A nanobody against a DUF448 protein

The surface covered by this nanobody lay on the DUF448 domain-containing protein from Auritidibacter. It ran from the N-terminal loop, across a mostly polar stretch of strand and short helix, to a hydrophobic patch beside the C-terminal helix. All structures and outcomes here were computed, so each statement about binding is a prediction from a modelled interface.

Target sequence: MGSRLPVRTCIGCRAQQETPNLVRCACDMTADTRFVVVDWQRKLPGRGAWIHPNTQCVRRAVKSGAFHRAFRTRVNAESLRAVEAEFSKVLGELNQGQESGSKI

Starting nanobody: QVQLQESGGGLVQPGGSLRLSCAASGSISIIISMGWYRQTPGNQRELVATINFPGNTNYADSLKGRFTISRENAENTVYLQMNSLKPEDTAIYYCKYHIISRDEPGKDYWGQGTQVTVSS

Modelled complex:
């Protein structure tokens, strides 16, 4: 609390980062669906998994089973594809908006 | 490769206001977060405020309500509006950006710092 932010480990690259540098994913552990969703507003209950929203970190985490380990359960594979697709969309929008506004 | 330029610091009387700016230039990939930290002599740099790319903000508890972080993505610029300034807000204020690329995790970039002095 106070003058420091929580530090979490990116489940893709294993780097420790302050939480604004990562995106939280959540999984509803009380539901049989075990869907993983991106928790942009950090409001969803339950266990969180933290990750850089770039292509390499997401692919490493999926390939290595890091989401399953982070949530201590077998998570829904279709939802992981949706997470990857969502990150790709958001990064594309950020890259396009930042490029067009940047004079660099 | 990335340069951060801070501005807006200076001397202000207690109760006054200042607005800090920090603009990023150079070879910028994707900005994930931007923030402000401050430091007094002999102490570690401490959090003031952050804003991540979706717009989630974090403030040091004692500063929430007096300080507001905002950004202009089209200009790659982050701001800190500081109101109701107190002598204990006197510090060097640093901006920080966390920038990623498609293939690399990320790197922090720090500004040079701008002095804020609150005194009569």
């Amino acid at each position: 609390m106070g003058s420091r932010l929580p530090v979490r480990t990116c489940i893709g690259c294993r780097a420790q980062q302050e939480t604004p540098n990562l995106v939280r994913c959540a999984c509803d552990m009380t539901a049989d669906t075990r869907f993983v969703v991106v928790d942009w507003q950090r409001k969803l209950p339950g266990r969180g998994a933290w990750i850089h929203p770039n292509t390499q970190c997401v692919r490493r985490a999926v390939k290595s089973g890091a989401f399953h380990r982070a949530f201590r359960t077998r998570v829904n594979a279709e939802s992981l594809r949706a997470v990857e697709a969502e990150f790709s969309k958001v990064l594309g929008e950020l890259n396009q908006g930042q490029e067009s506004g940047s004079k660099i | 490769q990335v340069q951060l330029q801070e501005s807006g610091g200076g001397l202000v009387q207690p109760g006054g206001s200042l607005r800090l700016s920090c603009a990023a230039s150079g070879s910028i990939s994707i900005i994930i977060s931007m923030g402000w930290y401050r430091q007094t002599p002999g102490n570690q740099r401490e959090l003031v405020a952050t804003i991540n790319f979706p717009g989630n903000t974090n403030y040091a508890d004692s500063l929430k309500g007096r300080f507001t972080i905002s950004r202009e993505n089209a200009e790659n610029t982050v701001y800190l509006q500081m109101n109701s300034l107190k002598p204990e807000d006197t510090a060097i204020y640093y901006c920080k950006y966390h920038i990623i690329s498609r293939d690399e995790p990320g790197k922090d970039y720090w500004g040079q710092g701008t002095q804020v002095t609150v005194s009569s």

Residues were numbered sequentially along each chain, without an antibody scheme. Each step made swaps in the binder and was compared with the incumbent, the best design up to then.

The first step was S33F/N52Q. S33 in CDR1 and N52 in CDR2 both lay against target P20, and S33 hydrogen-bonded to target N21. The variant's predicted hold on the target was far weaker. No reliable pose emerged, and either larger side chain may have crowded the proline.

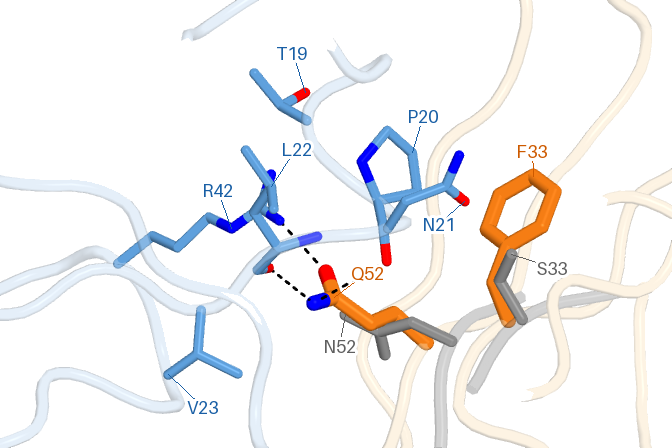
S33F/N52Q near target P20 and N21, with old side chains gray, new ones orange and target residues blue. Only one of the repeated predictions is pictured each time, with dashes for its possible hydrogen bonds; some don't hold up in repeat predictions, and the text doesn't count them.

Next, I30L changed a CDR1 residue resting on L91 and L94 of the target's C-terminal helix. This was likely a poorer binder than the incumbent, by prediction. Its placement was uncertain, but leucine is about as hydrophobic as isoleucine, so shape probably mattered.

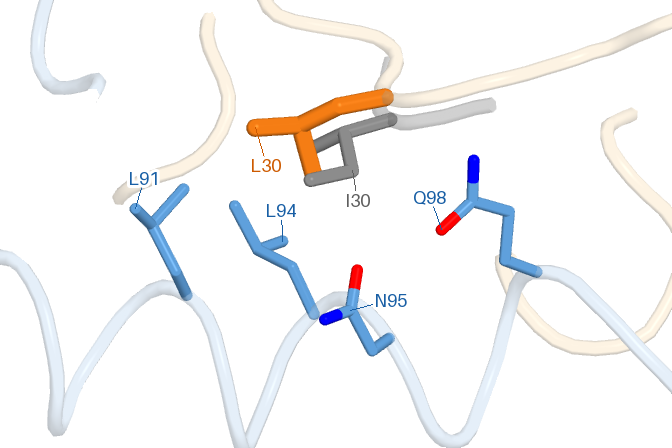
I30L beside target L91, L94 and N95.

S33L/F53V altered the serine at target P20 and N21, along with a CDR2 ring that touched target V23, W40, P53, V90 and L94. A large loss in affinity was predicted, with no dependable pose. Leucine could not make the serine's hydrogen bond, and valine would fill less of the hydrophobic patch, so either could have been responsible.

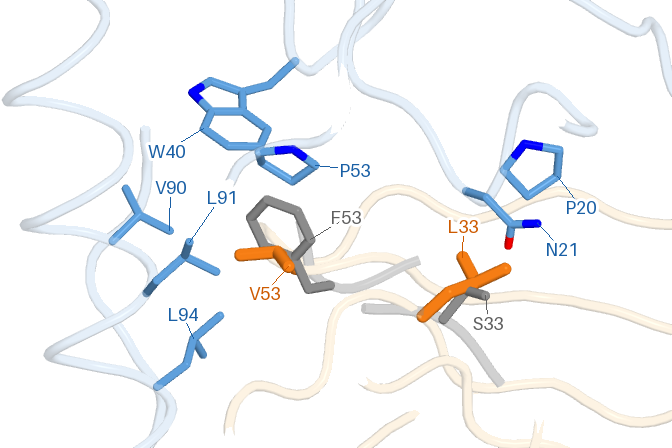
S33L/F53V with target P20, N21, W40 and L94.

In I32V/N56Y, the CDR1 isoleucine had contacted target N21 and P53, and the CDR2 asparagine had hydrogen-bonded to target Q41. The modelled hold was weaker. Without a settled pose, a smaller packing group and an oversized polar replacement were both plausible causes.

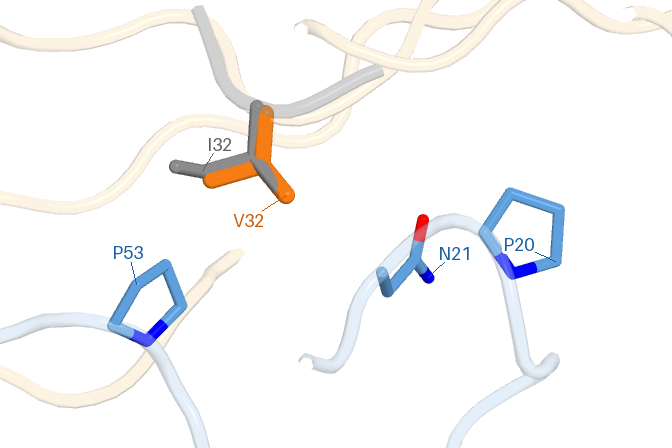
I32V near target P20, N21 and P53.

T50G removed a CDR2 side chain that leaned on target P20. The prediction was for a poorer binder than the incumbent. The model could not place it with confidence; glycine may have left a gap or loosened the binder's own strand.

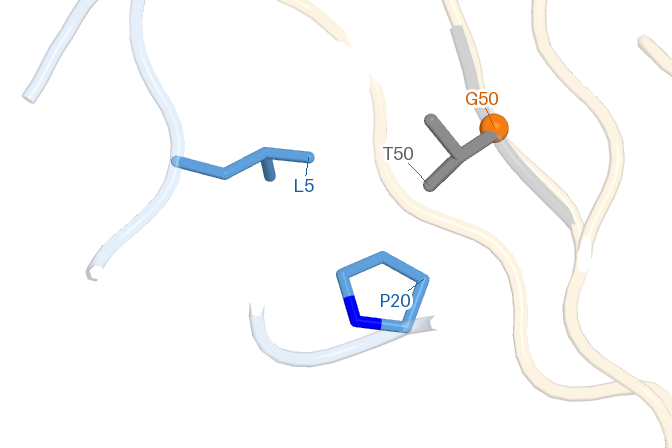
T50G overlaid on the earlier design's pose, with target L5 and P20.

I31N/P54L came next. I31 in CDR1 touched target Q98 and bonded to it through the binder's backbone, while P54 in CDR2 met target W40. Affinity was predicted to be about level with the incumbent, which stayed. N31 kept the backbone bond and L54 still met W40. Binder H98 gained a hydrogen bond to target H52, while binder N56 lost its bond to Q41 and some packing lapsed, so the changes may have cancelled.

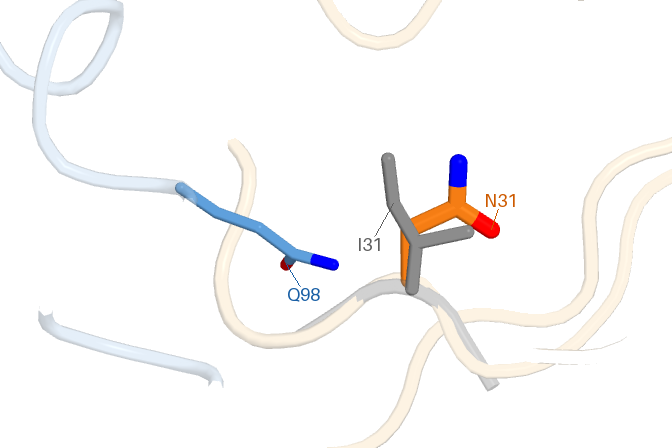
I31N beside target Q98.

S33D put a charge in place of the hydroxyl that bonded to target N21, next to P20. The computed hold was far weaker, and no trustworthy pose was found. Shielding a carboxylate from water against a proline, without a positive partner, would probably be costly.

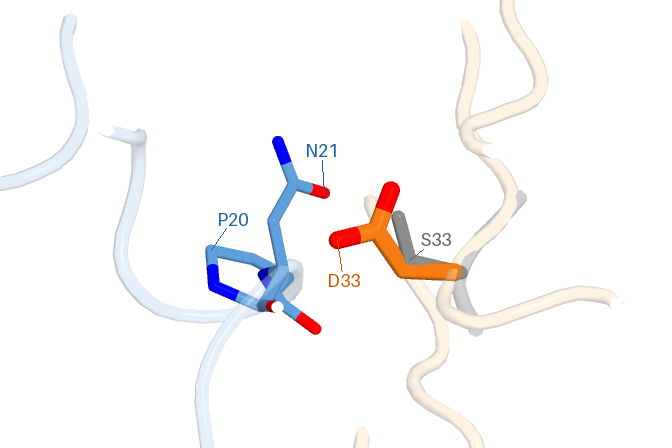
S33D overlaid on the earlier design's pose, with target P20 and N21.

S33T/D103S changed the same serine and a CDR3 aspartate that only grazed target Q56. The model made this a likely better binder, and it became the incumbent. T33 kept the contacts with target P20 and N21, and both it and binder N52 now hydrogen-bonded to the backbone of P20. S103 merely brushed target N54 and Q56, and binder T50, H98 and I100 each lost a contact. The new bonds suggested threonine as the cause, although this pair alone could not establish it.

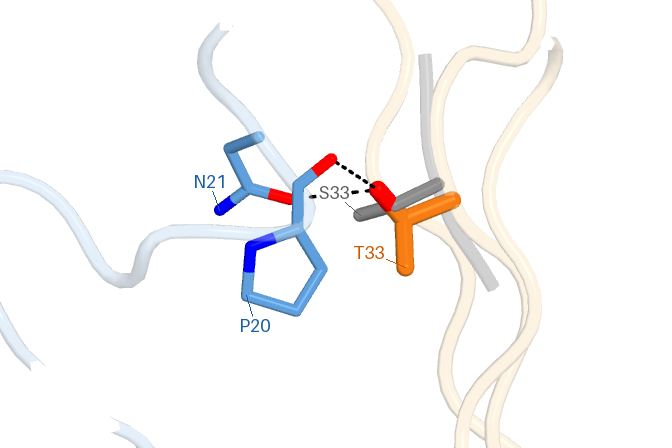
S33T beside target P20 and N21.

I31R replaced the isoleucine lying along target Q98. A gain in affinity was predicted, and the swap was carried forward. R31 retained the packing and backbone bond and added a hydrogen bond to the backbone of Q98. Arginine's long stem and polar tip seemed to suit this helix end, despite the loss of a backbone bond between binder R102 and target T55.

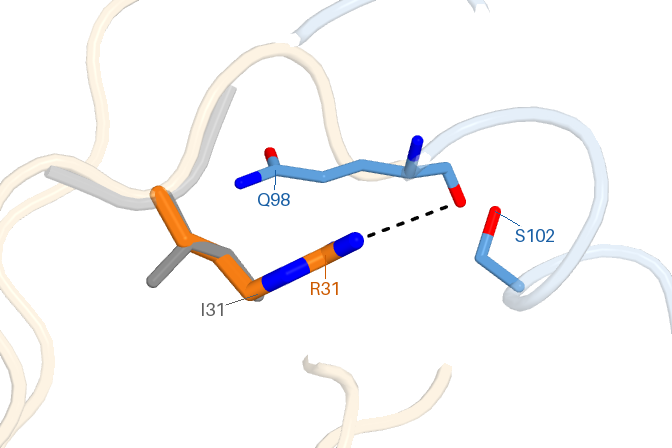
I31R with target Q98 and S102.

I30Q changed an isoleucine that by then touched target L91, L94 and N95. The variant's expected hold was far weaker. Its pose was unresolved, but a polar amide would be a poor partner for two leucines, on top of losing isoleucine's shape.

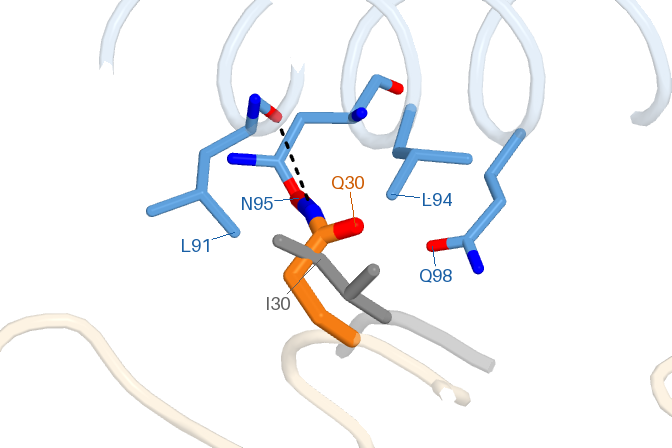
I30Q beside target L91, L94 and N95.

S103D restored the aspartate where serine had no lasting target contact. The result was predicted to bind better and became the incumbent. D103 only skimmed target Q56; elsewhere the backbone of binder D61 bonded to target S3, and binder F53 lost touch with V90. These contacts did not clearly explain the gain.

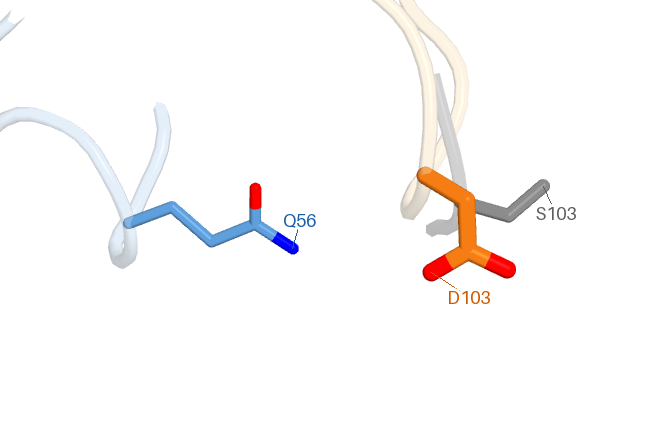
S103D near target Q56.

T33S took a methyl group from the threonine that bonded to target N21 and the backbone of P20. A large loss in affinity was computed. Serine still touched P20 and bonded to N21, but neither it nor binder N52 bonded to the P20 backbone. Binder P54 also lost target W40 and Q41, although binder Y37 gained a bond to E18. This swap isolated the value of threonine, whose methyl probably oriented the hydroxyl and steadied the neighbouring loop.

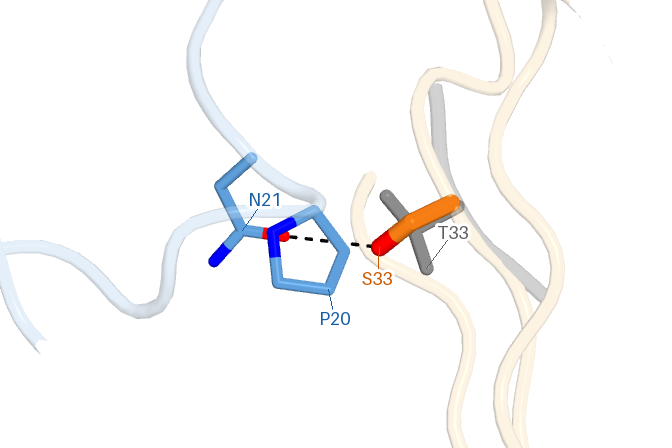
T33S beside target P20 and N21.

I28L/F53W paired a CDR1 residue lacking steady contact with the ring on target V23, W40, P53 and L94. The predicted hold was weaker. L28 reached target E99 and W53 kept the ring's partners, so the contacts left the loss unexplained. The larger ring may have fitted less comfortably, but the swaps were not separated.

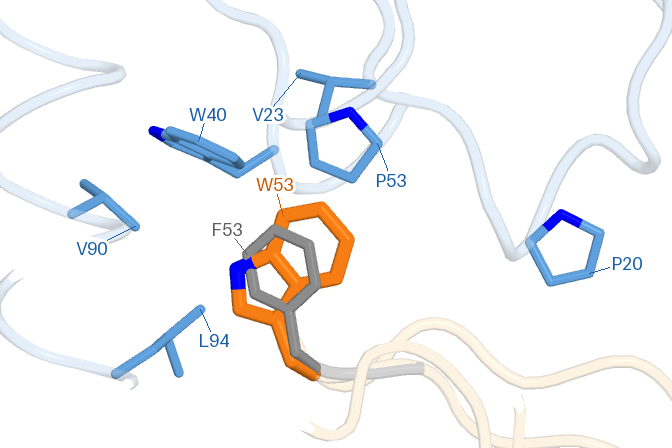
F53W among target V23, W40, P53 and L94.

F53S/P54V changed that ring and the adjacent proline, which met target W40 and bonded through its backbone to Q41. This was predicted to be a far poorer binder than the incumbent. No pose was convincing. Serine would leave the hydrophobic patch largely uncovered, and losing proline might have relaxed the loop.

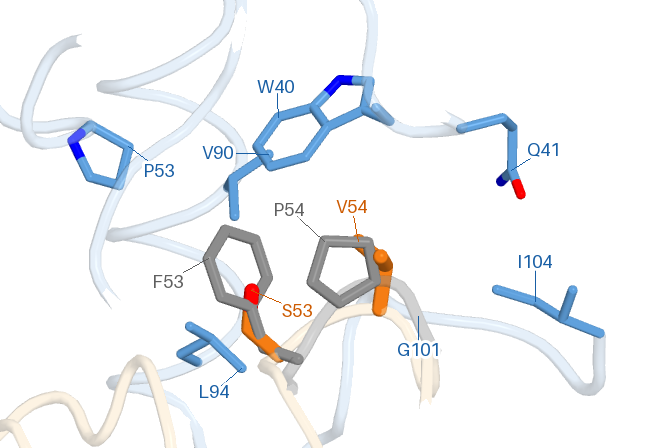
F53S/P54V with target W40, Q41, P53 and L94.

R102E/E104G altered two CDR3 residues, neither in steady contact with the target. A gain in affinity was predicted, and both swaps were kept. E102 formed a backbone-to-backbone hydrogen bond with target Q56, and the backbone of G104 bonded to target N54. Because both bonds used the main chain, the loop had probably settled closer, perhaps helped by glycine's flexibility or the rearranged charges.

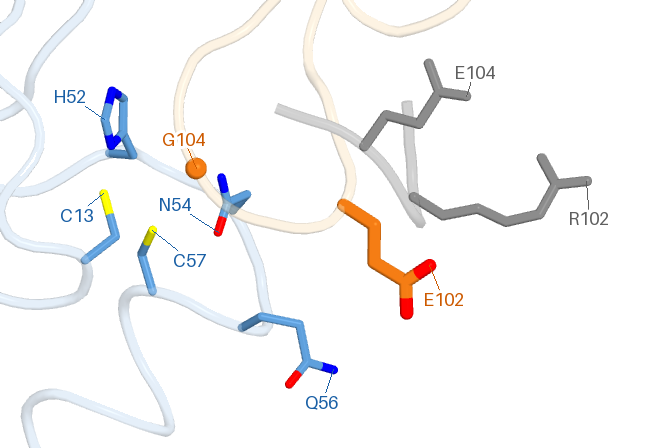
R102E/E104G near target H52, N54 and Q56.

I30L/F53K changed the isoleucine on target L91, L94 and N95 and the ring on V23, W40, P53 and L94. The modelled hold was far weaker. The binder shifted, leaving K53 with only L94 and L30 scarcely reaching that residue. Binder R31 lost Q98 and I32 lost N21, while framework Y37 and Q44 found contacts nearer the target's N-terminus. Leucine had already been unfavorable alone, and a charge at the hydrophobic patch probably added to the cost.

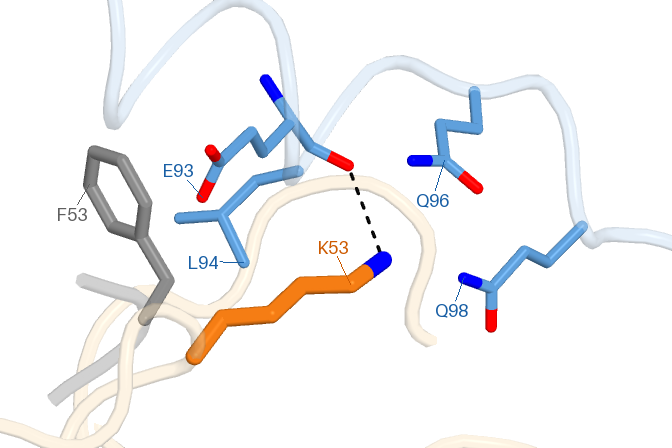
F53K near target L94 and Q98, with the old binder overlaid on the new pose.

The best design overall carried I31R/S33T/R102E/E104G. It was predicted to bind far better than the start, with a confidently modelled interface in which binder D103 formed a salt bridge with target R60.

Final nanobody: QVQLQESGGGLVQPGGSLRLSCAASGSISIRITMGWYRQTPGNQRELVATINFPGNTNYADSLKGRFTISRENAENTVYLQMNSLKPEDTAIYYCKYHIISEDGPGKDYWGQGTQVTVSS

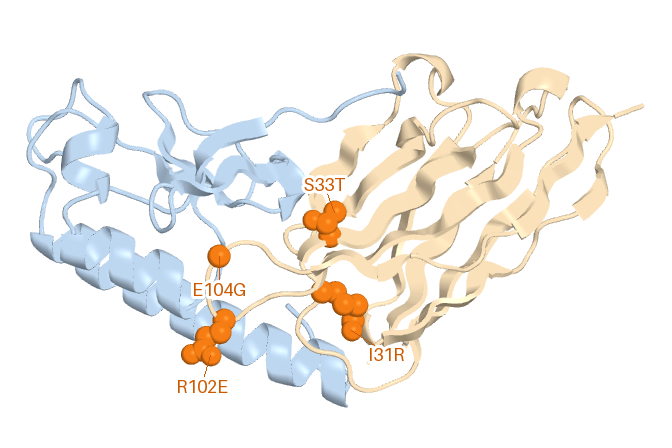
The final complex, with the target pale blue, the binder pale orange and side chains differing from the start as orange spheres.

The predictions favored a small, branched hydroxyl at binder position 33, where threonine, alongside N52, hydrogen-bonded to the backbone of target P20 and also reached N21. Serine and aspartate fared much worse there, as did paired swaps bringing in bulky hydrophobic groups. They favored isoleucine at 30 against the target's helical leucines, over both leucine and glutamine, and arginine at 31 beside Q98. Phenylalanine at 53 appeared to suit the patch around target W40 and L94, since smaller, larger and charged replacements all lost ground, though always with another swap. T50 was better kept than cut to glycine, and, less certainly, I32 and N56 were better left alone. In CDR3 the predictions favored aspartate at 103 near target R60, flanked by the E102/G104 pair, whose backbone bonded to target Q56 and N54.